# Designing a minibinder for a CBS domain protein

A tyrosine stands out on one helix of our target, a CBS domain-containing protein from Bacillales. Its ring belongs to a largely helical site where hydrophobic side chains mix with charged ones, and we approach that site with a 63-residue minibinder. Every structure and binding effect here is computed, and none is measured.

Here is the target: MAKTLKDIMSTDIVTVTLEEHIYGIALKMKEHDTGFIPVVEGRKLIGVVTDRDLVVRGYAEKHSGSTSVTEVMTKDIQTVTPDTTVDEAAKLMAKDQIRRLPVVENGELVGVVAIGDLAVRSSYEDEAGQALSEISENHATQNL

And here is the starting binder: SEEEFEARLEAYARRAAESSEGRRAAPHFIIEQAQREGEPRGFDEYTRRFGDAYNRELARRRQ

Predicted complex (target, then binder):
């Protein structure tokens, strides 16, 4: 039976709500050593904020630390489900050069998968894993 | 010294313009500096200065 994201996804997810601001997001990224923070209301995924979003939409536009998360977040985000296979997720991430994917079930955030999580599993078993490992090493936040 | 700080800030802004790893490092640098100078006023100052340096680097790369 093919492995699915349910078995490898992270379920201890650092999130923020729409009441959050740039300062709090930056602090969470530092404290949790993450560059990817989902924005949720209850358990519903609303968007994501990446370290790229903070630089490009926050700092470069000189927003204050009290600027709402809504000014920097990305709302049109690619997601997957817990039943998505590792191979399917790896192909999606490689194709679109995505390093992290929220795992969503019935509109609710249930996990996050990083490309490095897939690369470690794949590199043991085939040539596709080799390619993902190289992408992960060049662009991965998990290597930090 | 102020000169040493400016050199570090320029280096971090340049790294952020060059790579996702550099962009990942920016919150770490900014929060660390803000915590030394007092929050949240320090945070706003350092994000403004970082943003200016980042924008200068982007302009330089276009030439």

That tyrosine is Tyr59, and the binder's Ile30, Thr47 and Phe50 start out gathered against it. The binder's second and third helices supply most of the interface. Each candidate is built on the best design so far, which we call the template.

## Candidate 1

Incorporating proline 27 to leucine, threonine 47 to serine and asparagine 55 to alanine is predicted to boost affinity. In the second helix, leucine keeps proline's contacts with target Ala26 and Met29. In the third, serine still meets target Tyr59, while alanine gives up a hydrogen bond to the backbone of target Ala60.

Elsewhere, target Asp51 gains a hydrogen bond from binder Ser20 and a salt bridge from binder Arg23. Leucine may suit the hydrophobic patch better, but we cannot separate the edits. All three enter the template.

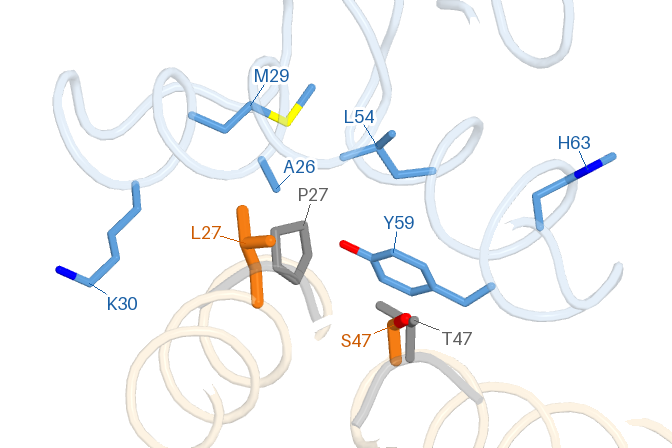
Proline 27 to leucine and threonine 47 to serine, with old side chains gray, new ones orange, and target residues including Ala26, Met29 and Tyr59 blue. Throughout, dashed lines are the polar contacts of just the one model drawn; the text counts only contacts that most of the models share.

## Candidate 2

If we introduce arginine 23 to phenylalanine and isoleucine 30 to valine, we expect far looser binding. The ring lies against target Asp51, Arg52 and Val55, as arginine does, but cannot form the salt bridge. The shorter valine loses its hold on target Tyr59. A bulky hydrophobic ring may sit poorly among those charges, though either edit could be responsible. We keep the template.

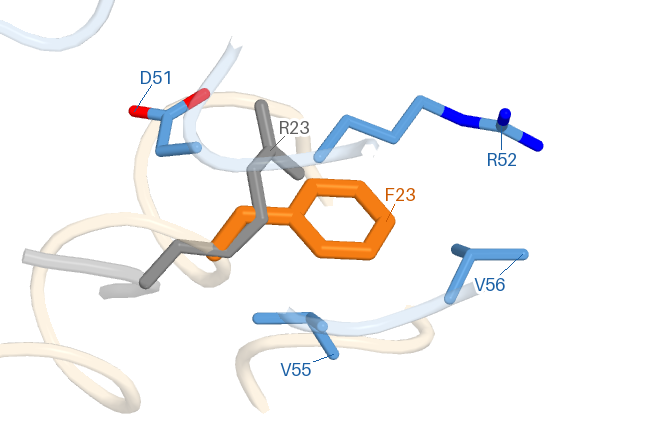
Arginine 23 to phenylalanine, beside target Asp51, Arg52 and Val55.

## Candidate 3

The variant with serine 20 to threonine, phenylalanine 43 to tyrosine and serine 47 to aspartate is predicted to bind far less avidly than the template. No reliable bound arrangement emerges. In the template, Phe43 nestles among target Ile22, Tyr23, Ala26 and Tyr59, and Ser47 also touches Tyr59, so an added hydroxyl or charge may be unwelcome there.

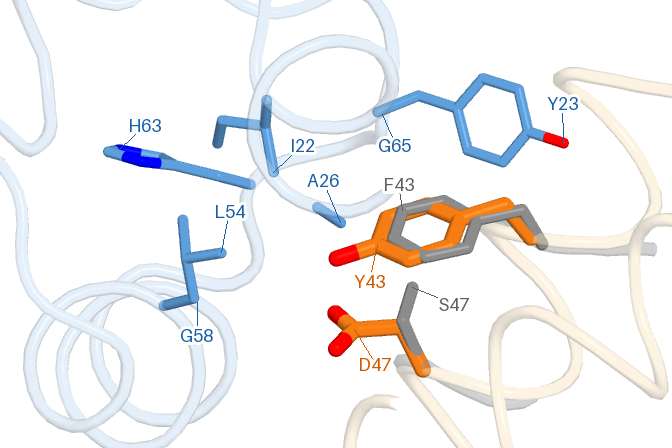
Phenylalanine 43 to tyrosine and serine 47 to aspartate, with target Ile22, Tyr23 and Ala26.

## Candidate 4

Assuming the binder acquires serine 20 to lysine, the modelled complex is less stable. This loop position trades a hydrogen bond to target Asp51 for a positive charge near target Arg99 and Arg100. Repulsion is the likely cost, and serine stays.

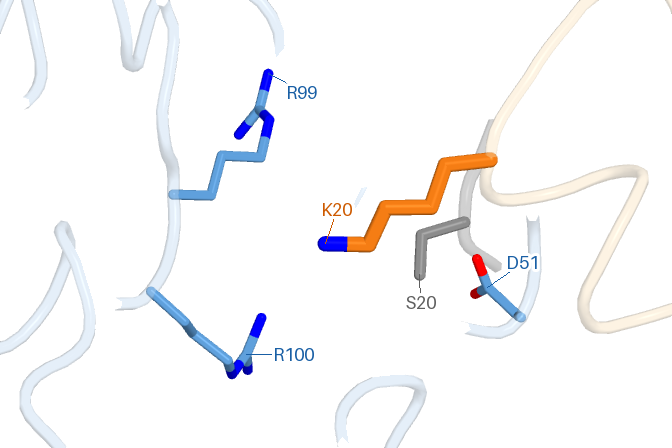
Serine 20 to lysine, near target Asp51, Arg99 and Arg100.

## Candidate 5

Incorporating arginine 24 to asparagine and serine 47 to tyrosine is expected to reduce affinity. Arginine holds target Asp33 through both a salt bridge and a backbone hydrogen bond, whereas asparagine only grazes the nearby surface.

The tyrosine finds new partners, including target Ile22 and His63, but the binder shifts and its Leu27 leaves target Ala26 and Met29. Apparently the new contacts do not repay the losses, and neither edit is kept.

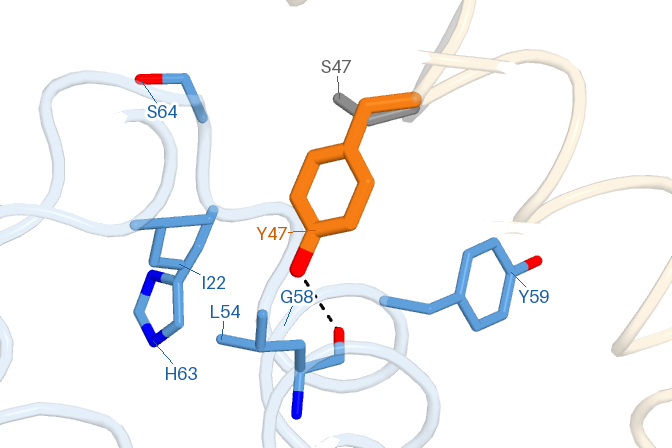
Serine 47 to tyrosine, among target Ile22, Leu54, Tyr59 and His63.

## Candidate 6

If we introduce aspartate 52 to proline, what we see is much looser predicted binding. The aspartate only brushes target Lys62, yet with proline the binder cannot be placed with confidence. Proline lacks the amide hydrogen that a helix uses for bonding, so it may disrupt the third helix. Aspartate stays.

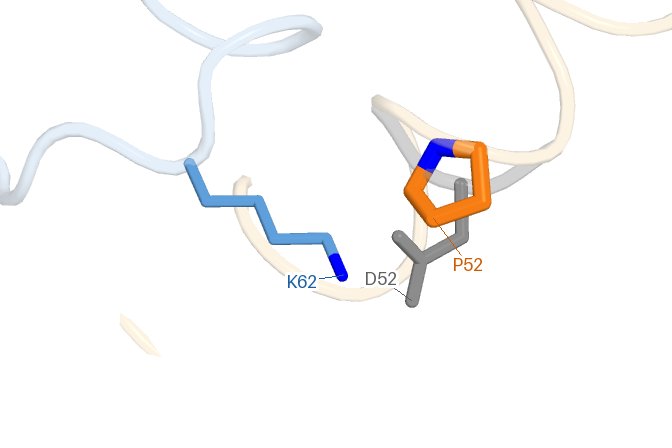
Aspartate 52 to proline, near target Lys62.

## Candidate 7

The aspartate 44 to arginine variant is expected to bind far less avidly than the template. Aspartate, in the third helix, rests against target Ser64 and hydrogen-bonds to the backbone of Gly65. With arginine we get no trustworthy complex. A long, positive side chain presumably cannot replace a short hydrogen-bond acceptor against this loop.

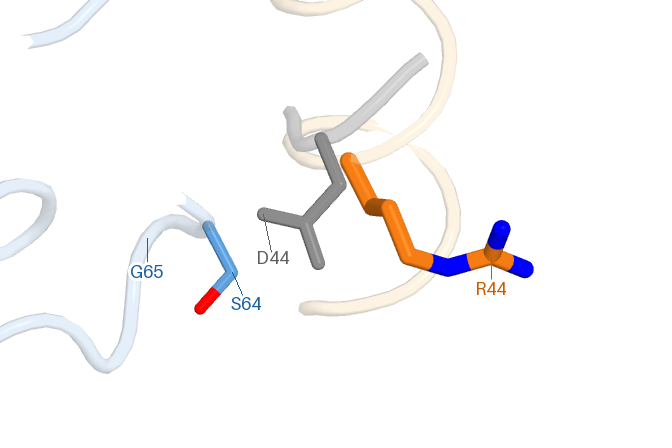
Aspartate 44 to arginine, beside target Ser64 and Gly65.

## Candidate 8

Assuming the binder acquires serine 20 to asparagine, isoleucine 31 to glutamate and serine 47 to alanine, the computed complex is much less stable. Its geometry is too uncertain to read. In the template, Ile31 lies on the target's Ala26, Leu27 and Lys30, so burying a charge there is one suspect, though both serines also touch the target. The template stands.

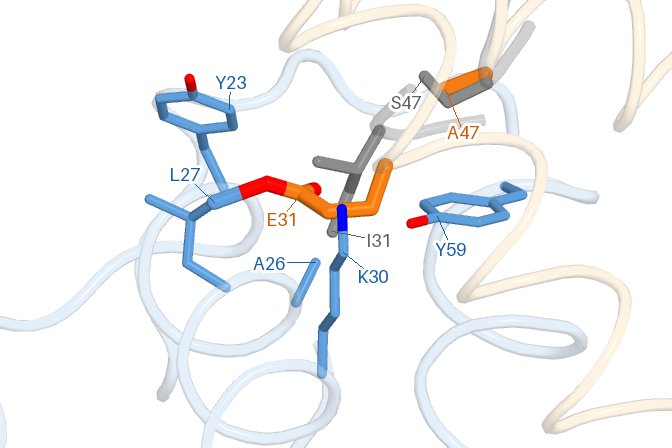
Isoleucine 31 to glutamate and serine 47 to alanine, with target Ala26, Leu27, Lys30 and Tyr59.

## Candidate 9

Incorporating arginine 41 to glutamate and alanine 55 to asparagine is predicted to boost affinity greatly. Asparagine returns to the third helix and recovers its packing and backbone hydrogen bond with target Ala60. Position 41 has no lasting target contact before or after. The restored bond is the visible explanation, but the charge reversal could help indirectly. Both edits join the template.

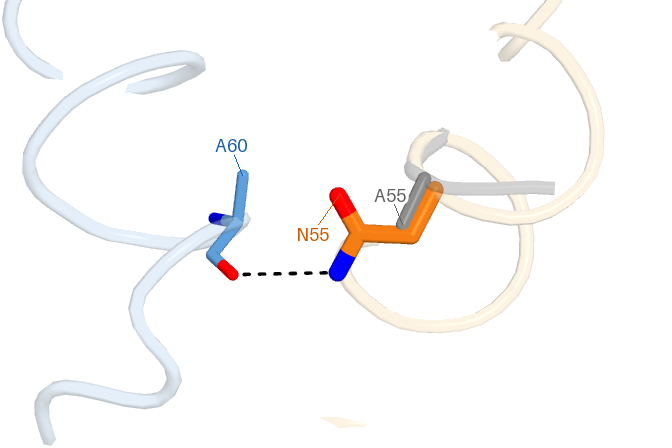
Alanine 55 to asparagine, beside target Ala60.

## Candidate 10

If we introduce arginine 23 to proline, we see tighter predicted binding. Proline still sits against target Asp51, Arg52 and Val55, although Asp51 loses this salt bridge and its bond from binder Ser20. Meanwhile, the backbone of binder Ala16 gains a hydrogen bond to target Arg52.

Position 23 lies near the start of the second helix, where proline is easily accommodated and may steady the backbone. This becomes our template.

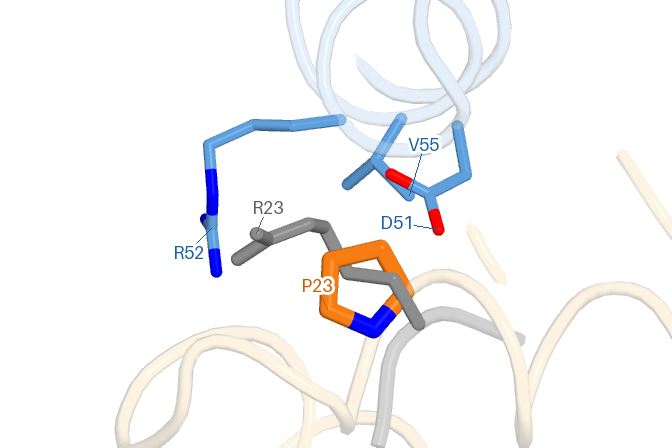
Arginine 23 to proline, against target Asp51, Arg52 and Val55.

## Candidate 11

The variant with serine 1 to glycine and histidine 28 to arginine is predicted to bind about as well as the template. Position 1 stays out of the interface. Position 28 swaps contact with target Lys30 for a salt bridge to target Asp33, seemingly an even trade, and we adopt neither edit.

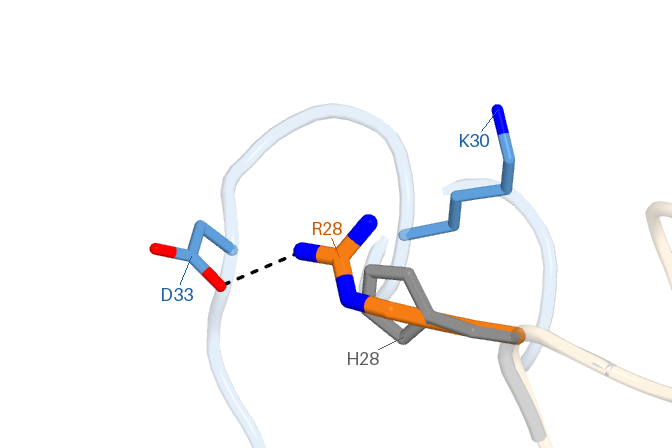
Histidine 28 to arginine near target Lys30 and Asp33, with the old binder laid onto the new pose.

## Candidate 12

Assuming the binder acquires leucine 27 to valine and histidine 28 to arginine, the modelled complex is about as stable as before. Valine keeps target Ala26 and Met29, leaves Lys30, and meets Asp51 and Leu54. Arginine now bonds to the backbone of target Lys30. Binder Ala16 and Arg24 lose hydrogen bonds, which may cancel the gains. The template is unchanged.

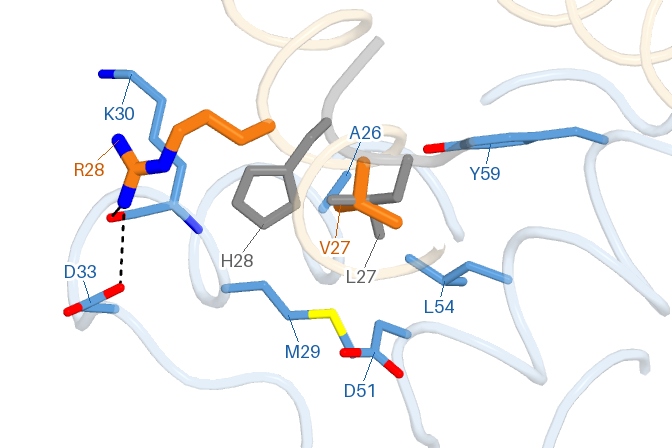
Leucine 27 to valine and histidine 28 to arginine, with target Ala26, Met29 and Lys30.

## Candidate 13

Incorporating glutamate 6 to glutamine and glutamine 33 to glutamate is not expected to alter affinity appreciably. These positions, in the first and second helices, make no persistent target contact in either form, and the net charge is preserved. We leave both as they are.

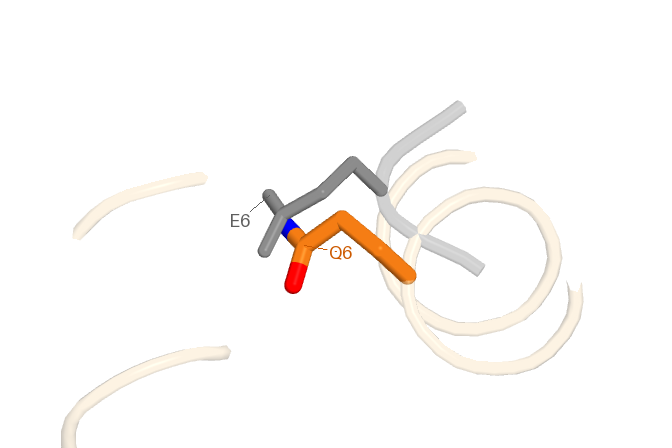
Glutamate 6 to glutamine, with no target residue close enough to draw.

## Candidate 14

If we introduce histidine 28 to aspartate and aspartate 44 to serine, we expect far looser binding. Position 28 now scarcely reaches target Lys30, and position 44 loses its bond to the backbone of target Gly65. Binder Arg24 also loses its bond to the backbone of target Asp33. This echoes the earlier loss on replacing Asp44, although a new acid near target Asp33 may share the blame.

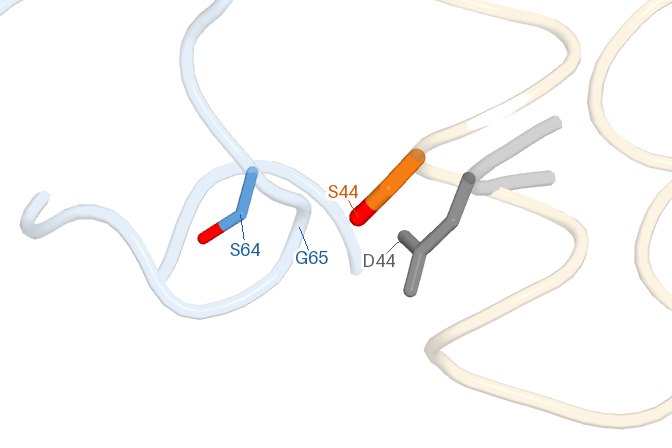
Aspartate 44 to serine, beside target Ser64 and Gly65.

## Candidate 15

The variant with alanine 7 to valine, proline 23 to arginine and leucine 27 to isoleucine is predicted to bind about as avidly as the template. Position 7 remains off the interface. Arginine regains its salt bridge to target Asp51, and isoleucine keeps target Ala26 and Met29 while reaching Leu54 and Val55. Losses elsewhere, including binder Ala16's bond to target Arg52, may offset this. We stay with the template.

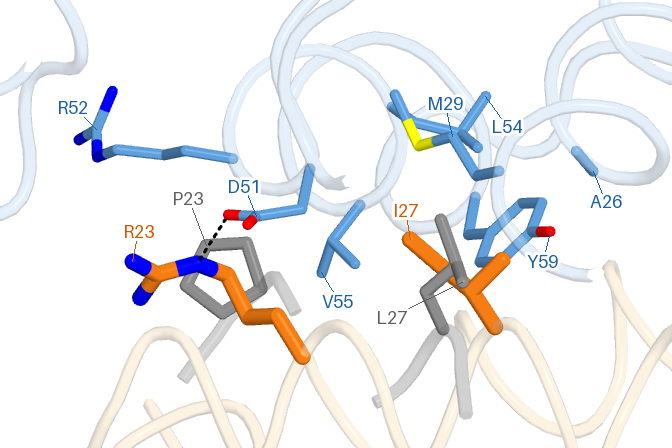
Leucine 27 to isoleucine and proline 23 to arginine, with target Ala26, Met29, Asp51 and Arg52.

## Candidate 16

Assuming the binder acquires leucine 27 to valine, histidine 28 to arginine and arginine 48 to glutamate, the computed complex is about as stable as before. Valine again covers target Ala26 and Met29, arginine engages target Lys30 and Asp33, and position 48 newly touches target Lys62. Binder Ala16, Pro23 and Ile30 give up contacts, perhaps evening the balance. The edits are not carried forward.

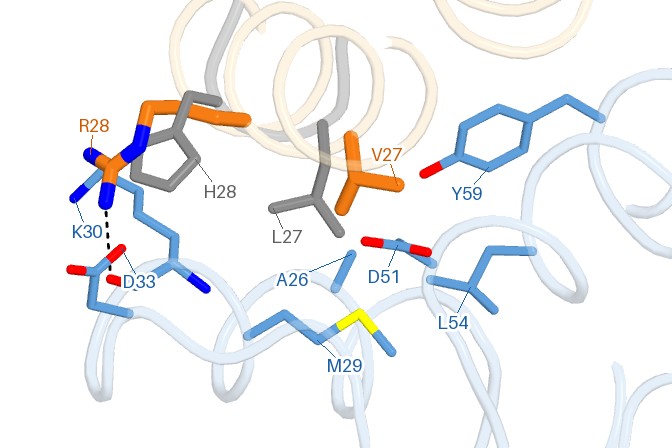
Leucine 27 to valine and histidine 28 to arginine, among target Ala26, Met29, Lys30 and Asp33.

## What this target wants

Our best design is candidate 10, predicted to bind far better than the start. It carries arginine 23 to proline, proline 27 to leucine, arginine 41 to glutamate and threonine 47 to serine.

Here is its sequence: SEEEFEARLEAYARRAAESSEGPRAALHFIIEQAQREGEPEGFDEYSRRFGDAYNRELARRRQ

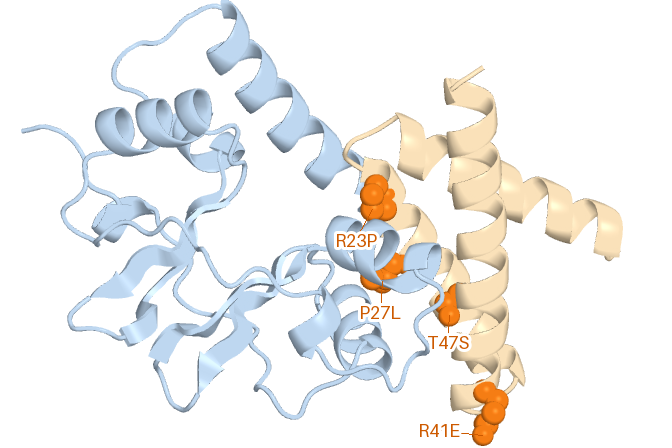
The whole final complex, with the target pale blue, the binder pale orange and side chains that differ from the start as orange spheres.

The predictions favor a hydrophobic center. Binder Leu27, Ile31 and Phe43 cover the region around target Ala26, while binder Ile30, Phe50 and Tyr54 cover the stretch from target Val55 to Ala60, joined at Tyr59 by the binder's small Ser47. Alongside other edits, position 27 also accepts valine or isoleucine, and position 28 accepts arginine.

Around that center, they favor polar side chains that bond to the target's backbone: binder Arg24 to Asp33, Asp44 to Gly65, and Asn55 to Ala60. At binder position 23, proline does better than arginine when that is the only difference.

They argue against lysine at binder position 20, proline at 52 and replacing Asp44. Less certainly, because the edits come in groups, they also discourage shortening Arg24 or Ile30, aromatic rings at 23 or 47, tyrosine at 43, and acids at 28, 31 or 47.